Designing a minibinder against a bacterial pyridoxamine 5'-phosphate oxidase N-terminal domain-containing protein

The binder covers a surface where the target's strands and loops lie beside a largely nonpolar helical stretch. The target is a bacterial pyridoxamine 5'-phosphate oxidase N-terminal domain-containing protein. All structures and binding effects here are computed from models, not measured.

Target sequence: MTKISKEIIDMVNMPGRIGTIATASKQGIPNMAYFGSPQLTSDGVLTMAIENNHTLKNLEENPYAVFLCIAESPVSFNTPGCRLYLTVREVQKEGAFYDAVRGALVAKAGEVAAAGVASAVSFDVTEVRALVDRND

Starting binder, 94 residues: SLSPIEEQREHQRKRDSVMERLKKLEAGGATVDEMKKELRELLAILKKLYPRKGSAFDKLLKRVNNATTQEELMEVVRELIQGLPGIQKYFLQD

Co-folded model of the target and the binder:
């Protein structure tokens, strides 16, 4: 299990941060999209609510993903951010985990915004890299 | 047909128009019948703009049709005003 600092958890969970998830089909065809719902737990698990979209289709057939988090714009050498390397832990269309993820979204944004959530996804974080990582 | 960028701009103009009309309802002054007519039109537009949210808009339409007071209709107005930014914030995706 990757140890994740409080600073990273706070950044990922900060309202207004920009978050994107990169995924791929099982053939390796990439996709990337913006997601505002991902949240990082104190245990270092990334959770999200997701609609029935291209990203979900990819995650159902390829468990690897990367979440890129940018805390502000415009981007510079000093911009806070990170990259979380992810492996799908579970995808649930119903049940306690689904209800908790959807319920948290209802609490934040109301029933209209939460309508159409097809799945709740959780990920193990396998690696954390800086947004600008000079050791790449 | 419209390019993807032109489609996004048109979608945003329609969303902004819906939000403006909702805020006018929130400001008050419309009768129950006027609010119902306006909300039915706005919900029809929203279903086209956000097809994956259609079940929520159908439930709201049922509440609009069954409402007998301005306060019942104002609750719908407030839920829409609260919810529309959240769609953009949390689910702006492919």
């Amino acid at each position: 299990m990757t140890k994740i600092s409080k600073e990273i958890i706070d950044m990922v969970n900060m309202p207004g941060r920009i978050g994107t998830i990169a995924t791929a089909s099982k053939q390796g065809i990439p996709n990337m999209a913006y997601f505002g719902s991902p949240q990082l737990t104190s245990d270092g698990v990334l959770t999200m609510a997701i609609e029935n979209n291209h990203t979900l289709k990819n995650l159902e057939e390829n468990p690897y993903a990367v979440f890129l988090c940018i805390a502000e714009s415009p981007v510079s050498f000093n911009t806070p951010g990170c990259r979380l390397y992810l492996t799908v832990r579970e995808v649930q269309k119903e049940g306690a985990f689904y209800d908790a993820v959807r319920g948290a979204l209802v609490a934040k944004a109301g029933e209209v915004a939460a309508a159409g959530v097809a799945s709740a996804v959780s990920f193990d974080v396998t690696e954390v890299r800086a947004l600008v990582d000079r050791n790449d | 047909s419209l390019s993807p960028i032109e489609e996004q701009r048109e979608h945003q103009r329609k969303r902004d128009s819906v939000m403006e009309r909702l805020k006018k309802l929130e400001a008050g002054g419309a009768t129950v019948d006027e609010m119902k007519k306006e909300l039915r039109e706005l919900l029809a537009i929203l279903k086209k703009l956000y097809p994956r949210k259609g079940s929520a808009f159908d439930k709201l339409l049922k509440r609009v049709n069954n409402a007998t007071t301005q306060e019942e209709l104002m609750e719908v107005v407030r839920e829409l005003i609260q919810g529309l930014p959240g769609i953009q914030k949390y689910f702006l995706q492919d």

Every substitution is in the binder, and each design is compared with the baseline, the best design so far.

1. What does Gly83Val do in the fourth helix, where glycine grazes the target's Ala109, Val112 and Ala113? Computed binding goes down. No reliable pose emerges, perhaps because a branched side chain crowds this close approach between helices.

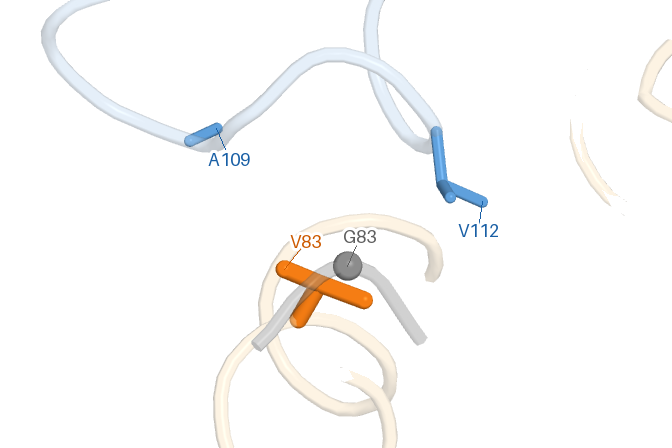
Gly83Val near the target's Ala109 and Val112, with old side chains gray, new ones orange and target residues blue. Throughout, dashed lines are the polar contacts of just the one model drawn; the text follows the consensus of the predictions, so the two can differ.

2. How does Ala56Val fare in the third helix, where alanine brushes the target's Val112 and Ala115? Computed binding is essentially unchanged. Valine rests against both, so there seems to be room for it but little to gain. Alanine stays.

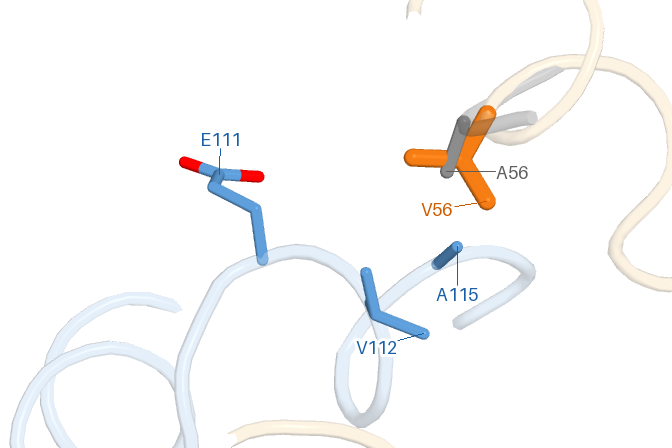
Ala56Val beside the target's Glu111, Val112 and Ala115.

3. What follows from Phe57Asp+Leu92Ile+Gln93Met? Phe57 lies against the target's Val112, while in the binder's tail Leu92 skims the target's Tyr34 and Gln93 its Ala33 to Phe35, Glu51 and Asn53. The design is predicted to bind more weakly, and its placement is uncertain. A charge against nonpolar Val112 is a plausible cause, though no substitution is isolated.

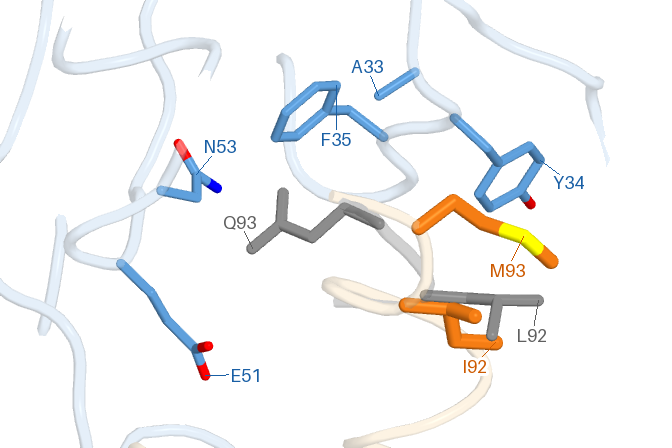
Gln93Met and Leu92Ile with the target's Ala33, Tyr34, Phe35, Glu51 and Asn53.

4. What about Phe91Met+Gln93Phe, given that Phe91 sits on the target's Ala49, Glu51 and Leu105 and Gln93 makes only glancing contacts? The predicted effect is neutral, so the baseline stands. Met91 finds no lasting partner, but Phe93 meets the target's Glu51 and the binder's Tyr90 forms a backbone hydrogen bond with the target's Ser37. Gains and losses may cancel.

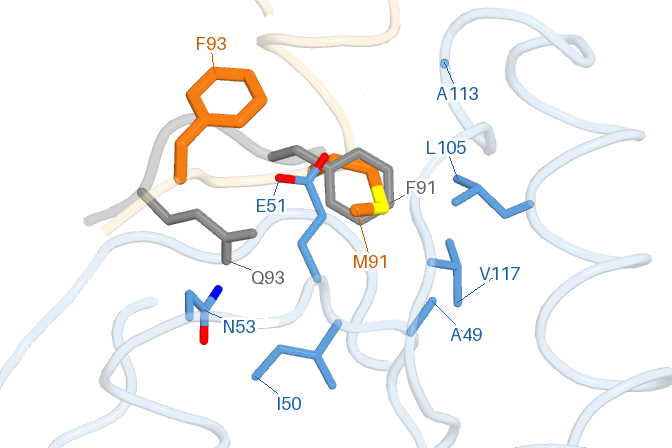
Phe91Met and Gln93Phe among the target's Ala49, Ile50, Glu51, Asn53, Leu105, Ala113 and Val117.

5. And Gln82Met+Phe91Met, which replaces that same ring and a fourth-helix glutamine just reaching the target's Ala109 and Gly110? Computed binding goes up, and both substitutions are kept. Met82 settles on those two residues, and Met91 retains the ring's partners. The binder's Tyr90, Leu92 and Gln93 gain hydrogen bonds to the target's backbone at Ser37, Gly36 and Ala49, respectively. Added nonpolar contact and a better-seated tail may both contribute.

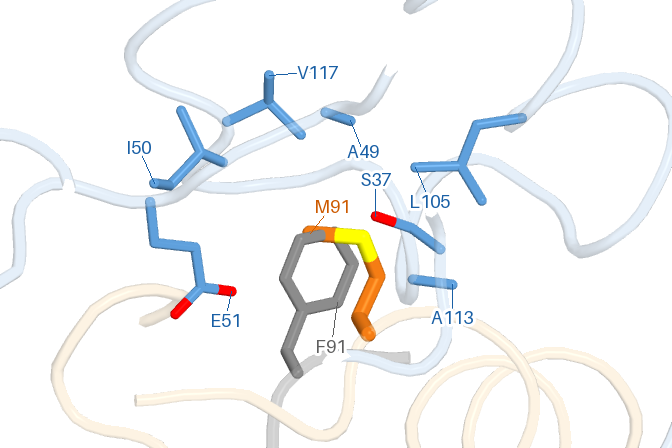
Phe91Met with the target's Ser37, Ala49, Ile50, Glu51, Leu105, Ala113 and Val117.

6. Where does Tyr50Asp+Gln93Phe lead? The binder's loop residue Tyr50 has no regular partner, while Gln93 now touches the target's Phe35 and hydrogen-bonds to its Ala49, Glu51 and Asn53. The predicted effect is negative. Asp50 stays clear, Phe93 only leans on Glu51, and Met91 leaves its site for the target's Tyr34. This tail arrangement probably relies on hydrogen bonds that a phenyl ring cannot supply.

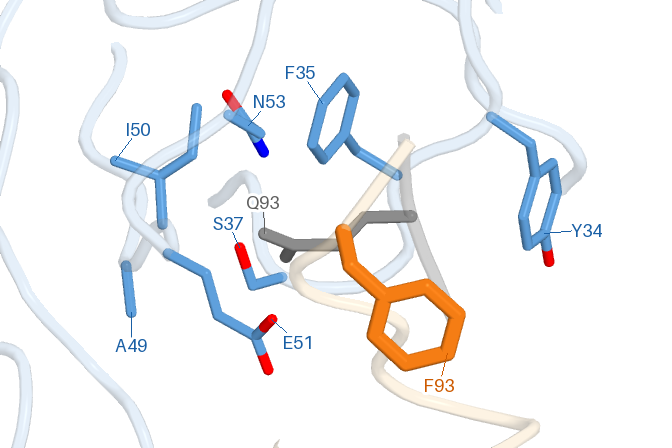
Gln93Phe near the target's Tyr34, Phe35, Ser37, Ala49, Ile50, Glu51 and Asn53.

7. Does Leu43Ile matter, at a second-helix position without sustained target contact? Computed binding holds level, and leucine stays. Isoleucine is also off the interface, where so similar a residue presumably changes little.

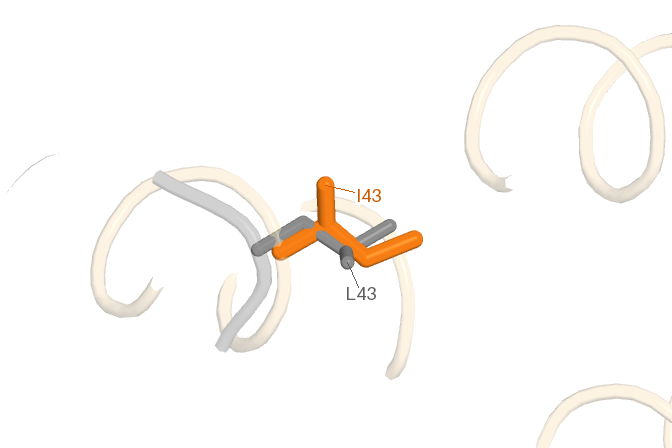
Leu43Ile, with no target residue near enough to draw.

8. What happens with Glu79Gln+Met91Lys? Glu79, in the fourth helix, grazes the target's Val112, and Met91 occupies its Ala49, Glu51 and Leu105 site. The design is predicted to bind more weakly. Gln79 loses touch, Lys91 turns to the target's Tyr34, and the binder's Tyr90 and Leu92 lose their earlier backbone bonds. The partly nonpolar site may reject a charge, despite nearby Glu51.

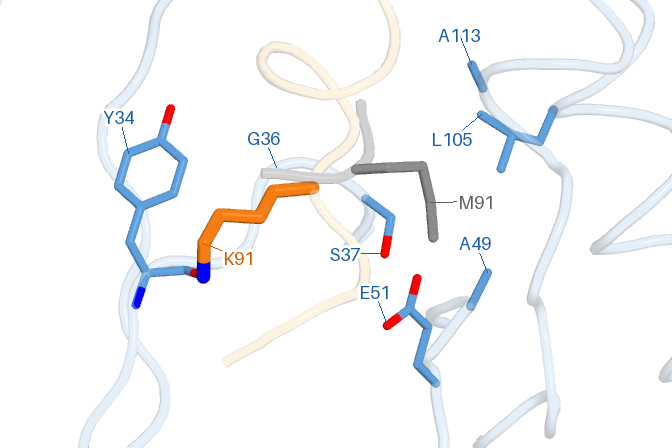
Met91Lys with the target's Tyr34, Gly36, Ser37, Ala49, Glu51, Leu105 and Ala113.

9. How about Phe57Tyr+Met91Arg, altering the ring on the target's Val112 and the methionine by its Leu105? Computed binding goes down sharply, and no dependable pose is found. Both substitutions bring polar groups to nonpolar contacts, so either could be responsible.

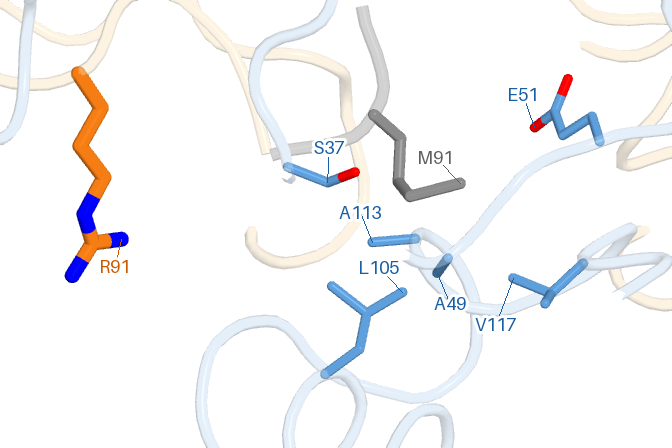
Met91Arg, overlaid on the baseline's pose, with the target's Ser37, Ala49, Glu51, Leu105, Ala113 and Val117.

10. What comes of Lys53His+Leu92Gly? The binder's loop residue Lys53 forms a salt bridge with the target's Glu51 and hydrogen-bonds to its backbone at Ala113 and Ala115. Leu92 lies on the target's Tyr34 and pairs backbones with its Gly36. The predicted effect is positive, making this the baseline. His53 hydrogen-bonds to Glu51 and the backbone of the target's Val112, Ala113 and Gly116. Gly92 makes little contact, but Met91 now also reaches the target's Ile50 and Val117. The compact ring may suit this helix end while glycine lets the tail resettle.

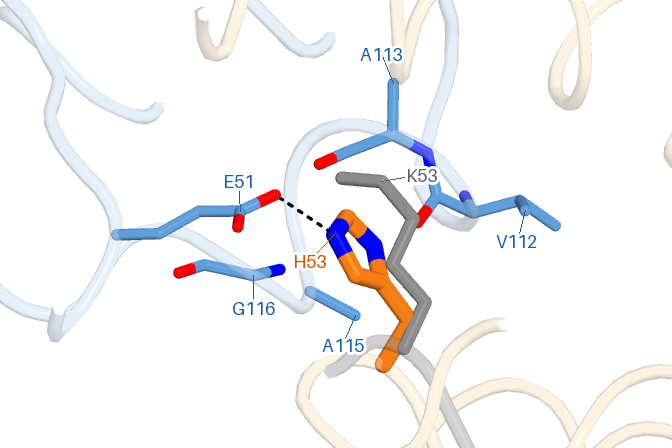
Lys53His with the target's Glu51, Val112, Ala113, Ala115 and Gly116.

11. What does Lys37Ala+Tyr50Asp+Gln93Phe do here? The binder's Lys37, in the second helix, and Tyr50 lack consistent partners, and Gln93 now pairs backbones with the target's Tyr34. The design is predicted to bind more tightly, and all three carry forward. Ala37 and Asp50 remain off the interface, while Phe93 keeps the backbone bond and lays its ring on Tyr34. Unlike in design 6, glutamine has no side-chain bonds to give up, which may explain the reversal, though Lys37Ala could also contribute.

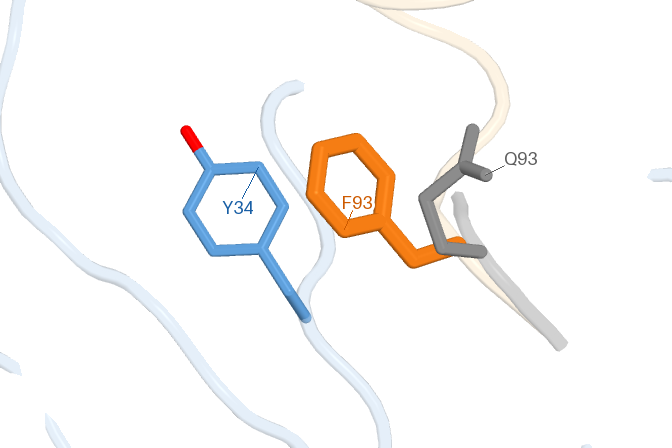
Gln93Phe beside the target's Tyr34.

12. What is the effect of Met91Tyr+Gly92Met? Met91 contacts the target's Glu51, Leu105, Gly116 and Val117, while Gly92 skims its Tyr34 and Phe35. Computed binding goes down steeply. Tyr91 moves to Tyr34, Met92 takes over much of the vacated site, and the binder's Phe93 loses its backbone bond. The tail appears to slip out of register, at a cost the new contacts do not repay.

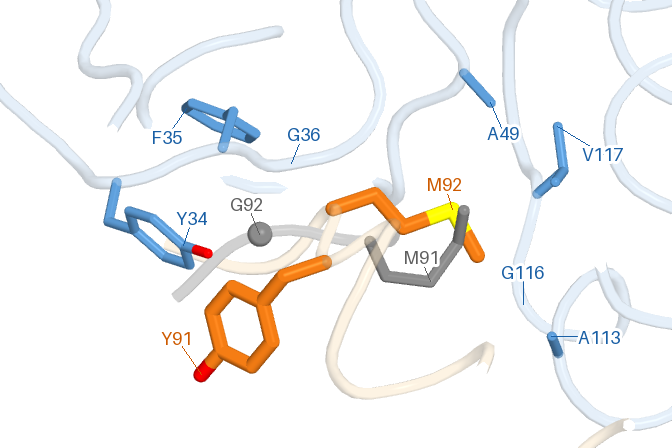
Met91Tyr and Gly92Met among the target's Tyr34, Phe35, Gly36, Ala49, Ala113, Gly116 and Val117.

13. What of Glu79Asp+Leu84Ala+Phe93Leu? Glu79 and Leu84, in the fourth helix, brush the target's Val112, and Phe93 rests on its Tyr34. The predicted effect is strongly negative. The new residues keep the same partners, although Met91 loses the target's Leu105. These contacts hardly explain so large a drop; smaller side chains may weaken the binder's own packing.

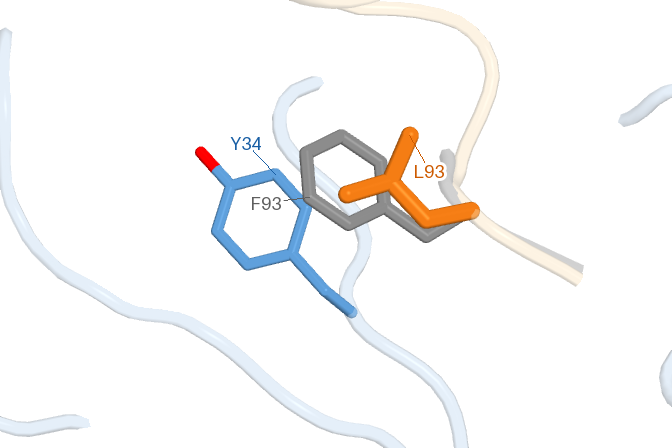
Phe93Leu next to the target's Tyr34.

14. How does Gly92Pro fare, where glycine only just meets the target's Tyr34 and Phe35? The design is predicted to bind much more weakly. Proline presses on the target's Phe35 and Ile50, but the binder's His53 and Phe57 both lose their hold on the target's Val112. A rigid tail may pull the binder out of position.

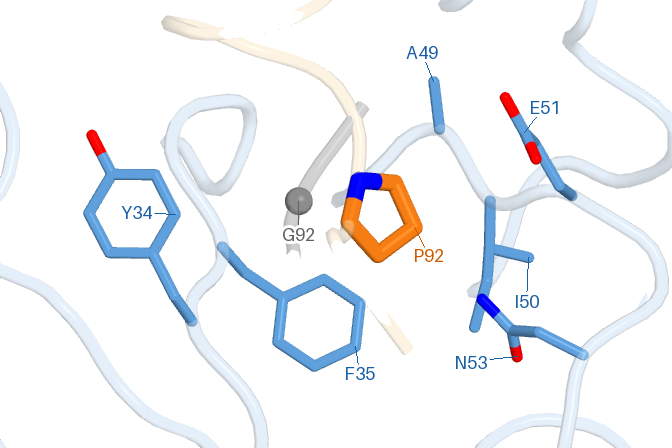
Gly92Pro with the target's Tyr34, Phe35, Ala49, Ile50, Glu51 and Asn53.

15. What does Pro85Lys do at a fourth-helix position with no persistent target contact? Computed binding goes up, and the lysine is kept. It gains no partner, so contacts offer no explanation. Replacing proline, which lacks a backbone hydrogen to donate, may steady the helix.

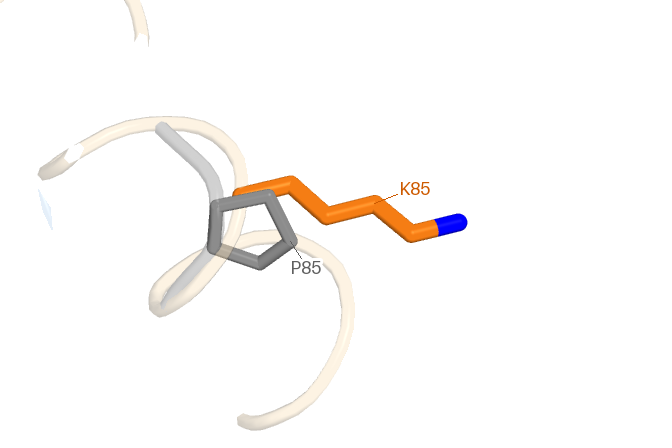
Pro85Lys, with no target residue within drawing range.

16. Does Met82Leu make a difference where methionine lies on the target's Ala109? The predicted effect is negligible, and methionine stays. Leucine makes the same contact, suggesting that either nonpolar side chain serves.

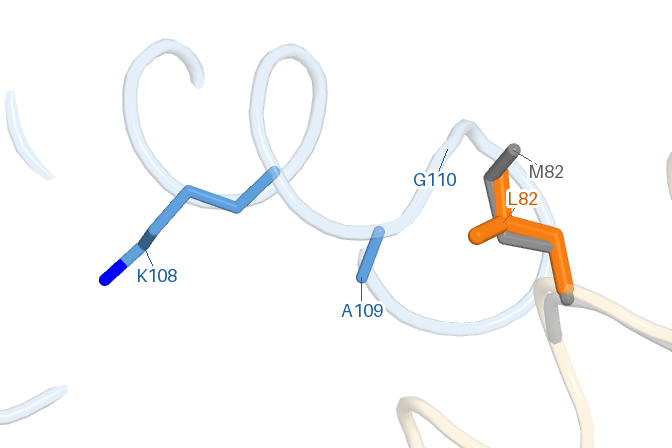
Met82Leu near the target's Lys108, Ala109 and Gly110.

Design 15 is the best overall, carrying Lys37Ala+Tyr50Asp+Lys53His+Gln82Met+Pro85Lys+Phe91Met+Leu92Gly+Gln93Phe. It is predicted to bind far more tightly than the start, with a confidently modelled interface.

Final sequence: SLSPIEEQREHQRKRDSVMERLKKLEAGGATVDEMKAELRELLAILKKLDPRHGSAFDKLLKRVNNATTQEELMEVVRELIMGLKGIQKYMGFD

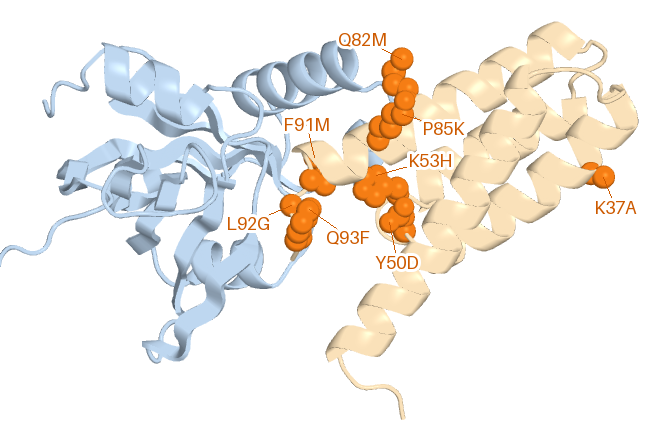
The final complex, with the target pale blue, the binder pale orange and side chains that differ from the start as orange spheres.

What, then, does this target want? The predictions favor nonpolar cover for its helical stretch: the binder's Ala56 and Phe57 on Val112, methionine or leucine at 82 on Ala109, Ile87 on Ala113, and Tyr90 across Leu105, Lys108 and Ala109. The target's Glu51 takes a salt bridge from the binder's Arg52 and a hydrogen bond from His53, which also bonds to the helix backbone.

In the tail, the predictions favor methionine at 91 against the target's Glu51, Leu105 and Val117, flexible glycine at 92 and, alongside that glycine, phenylalanine at 93 on the target's Tyr34. The binder's Asp94 adds hydrogen bonds around the target's Asn31 and Asn53 to Thr55. Several of these positions were never varied or changed only in combination.

The predictions disfavor valine at binder position 83 and proline at 85 or 92. Less certainly, since other substitutions came with them, they also disfavor polar groups at 57, a charge or tyrosine at 91, and smaller side chains at 79, 84 and 93 together.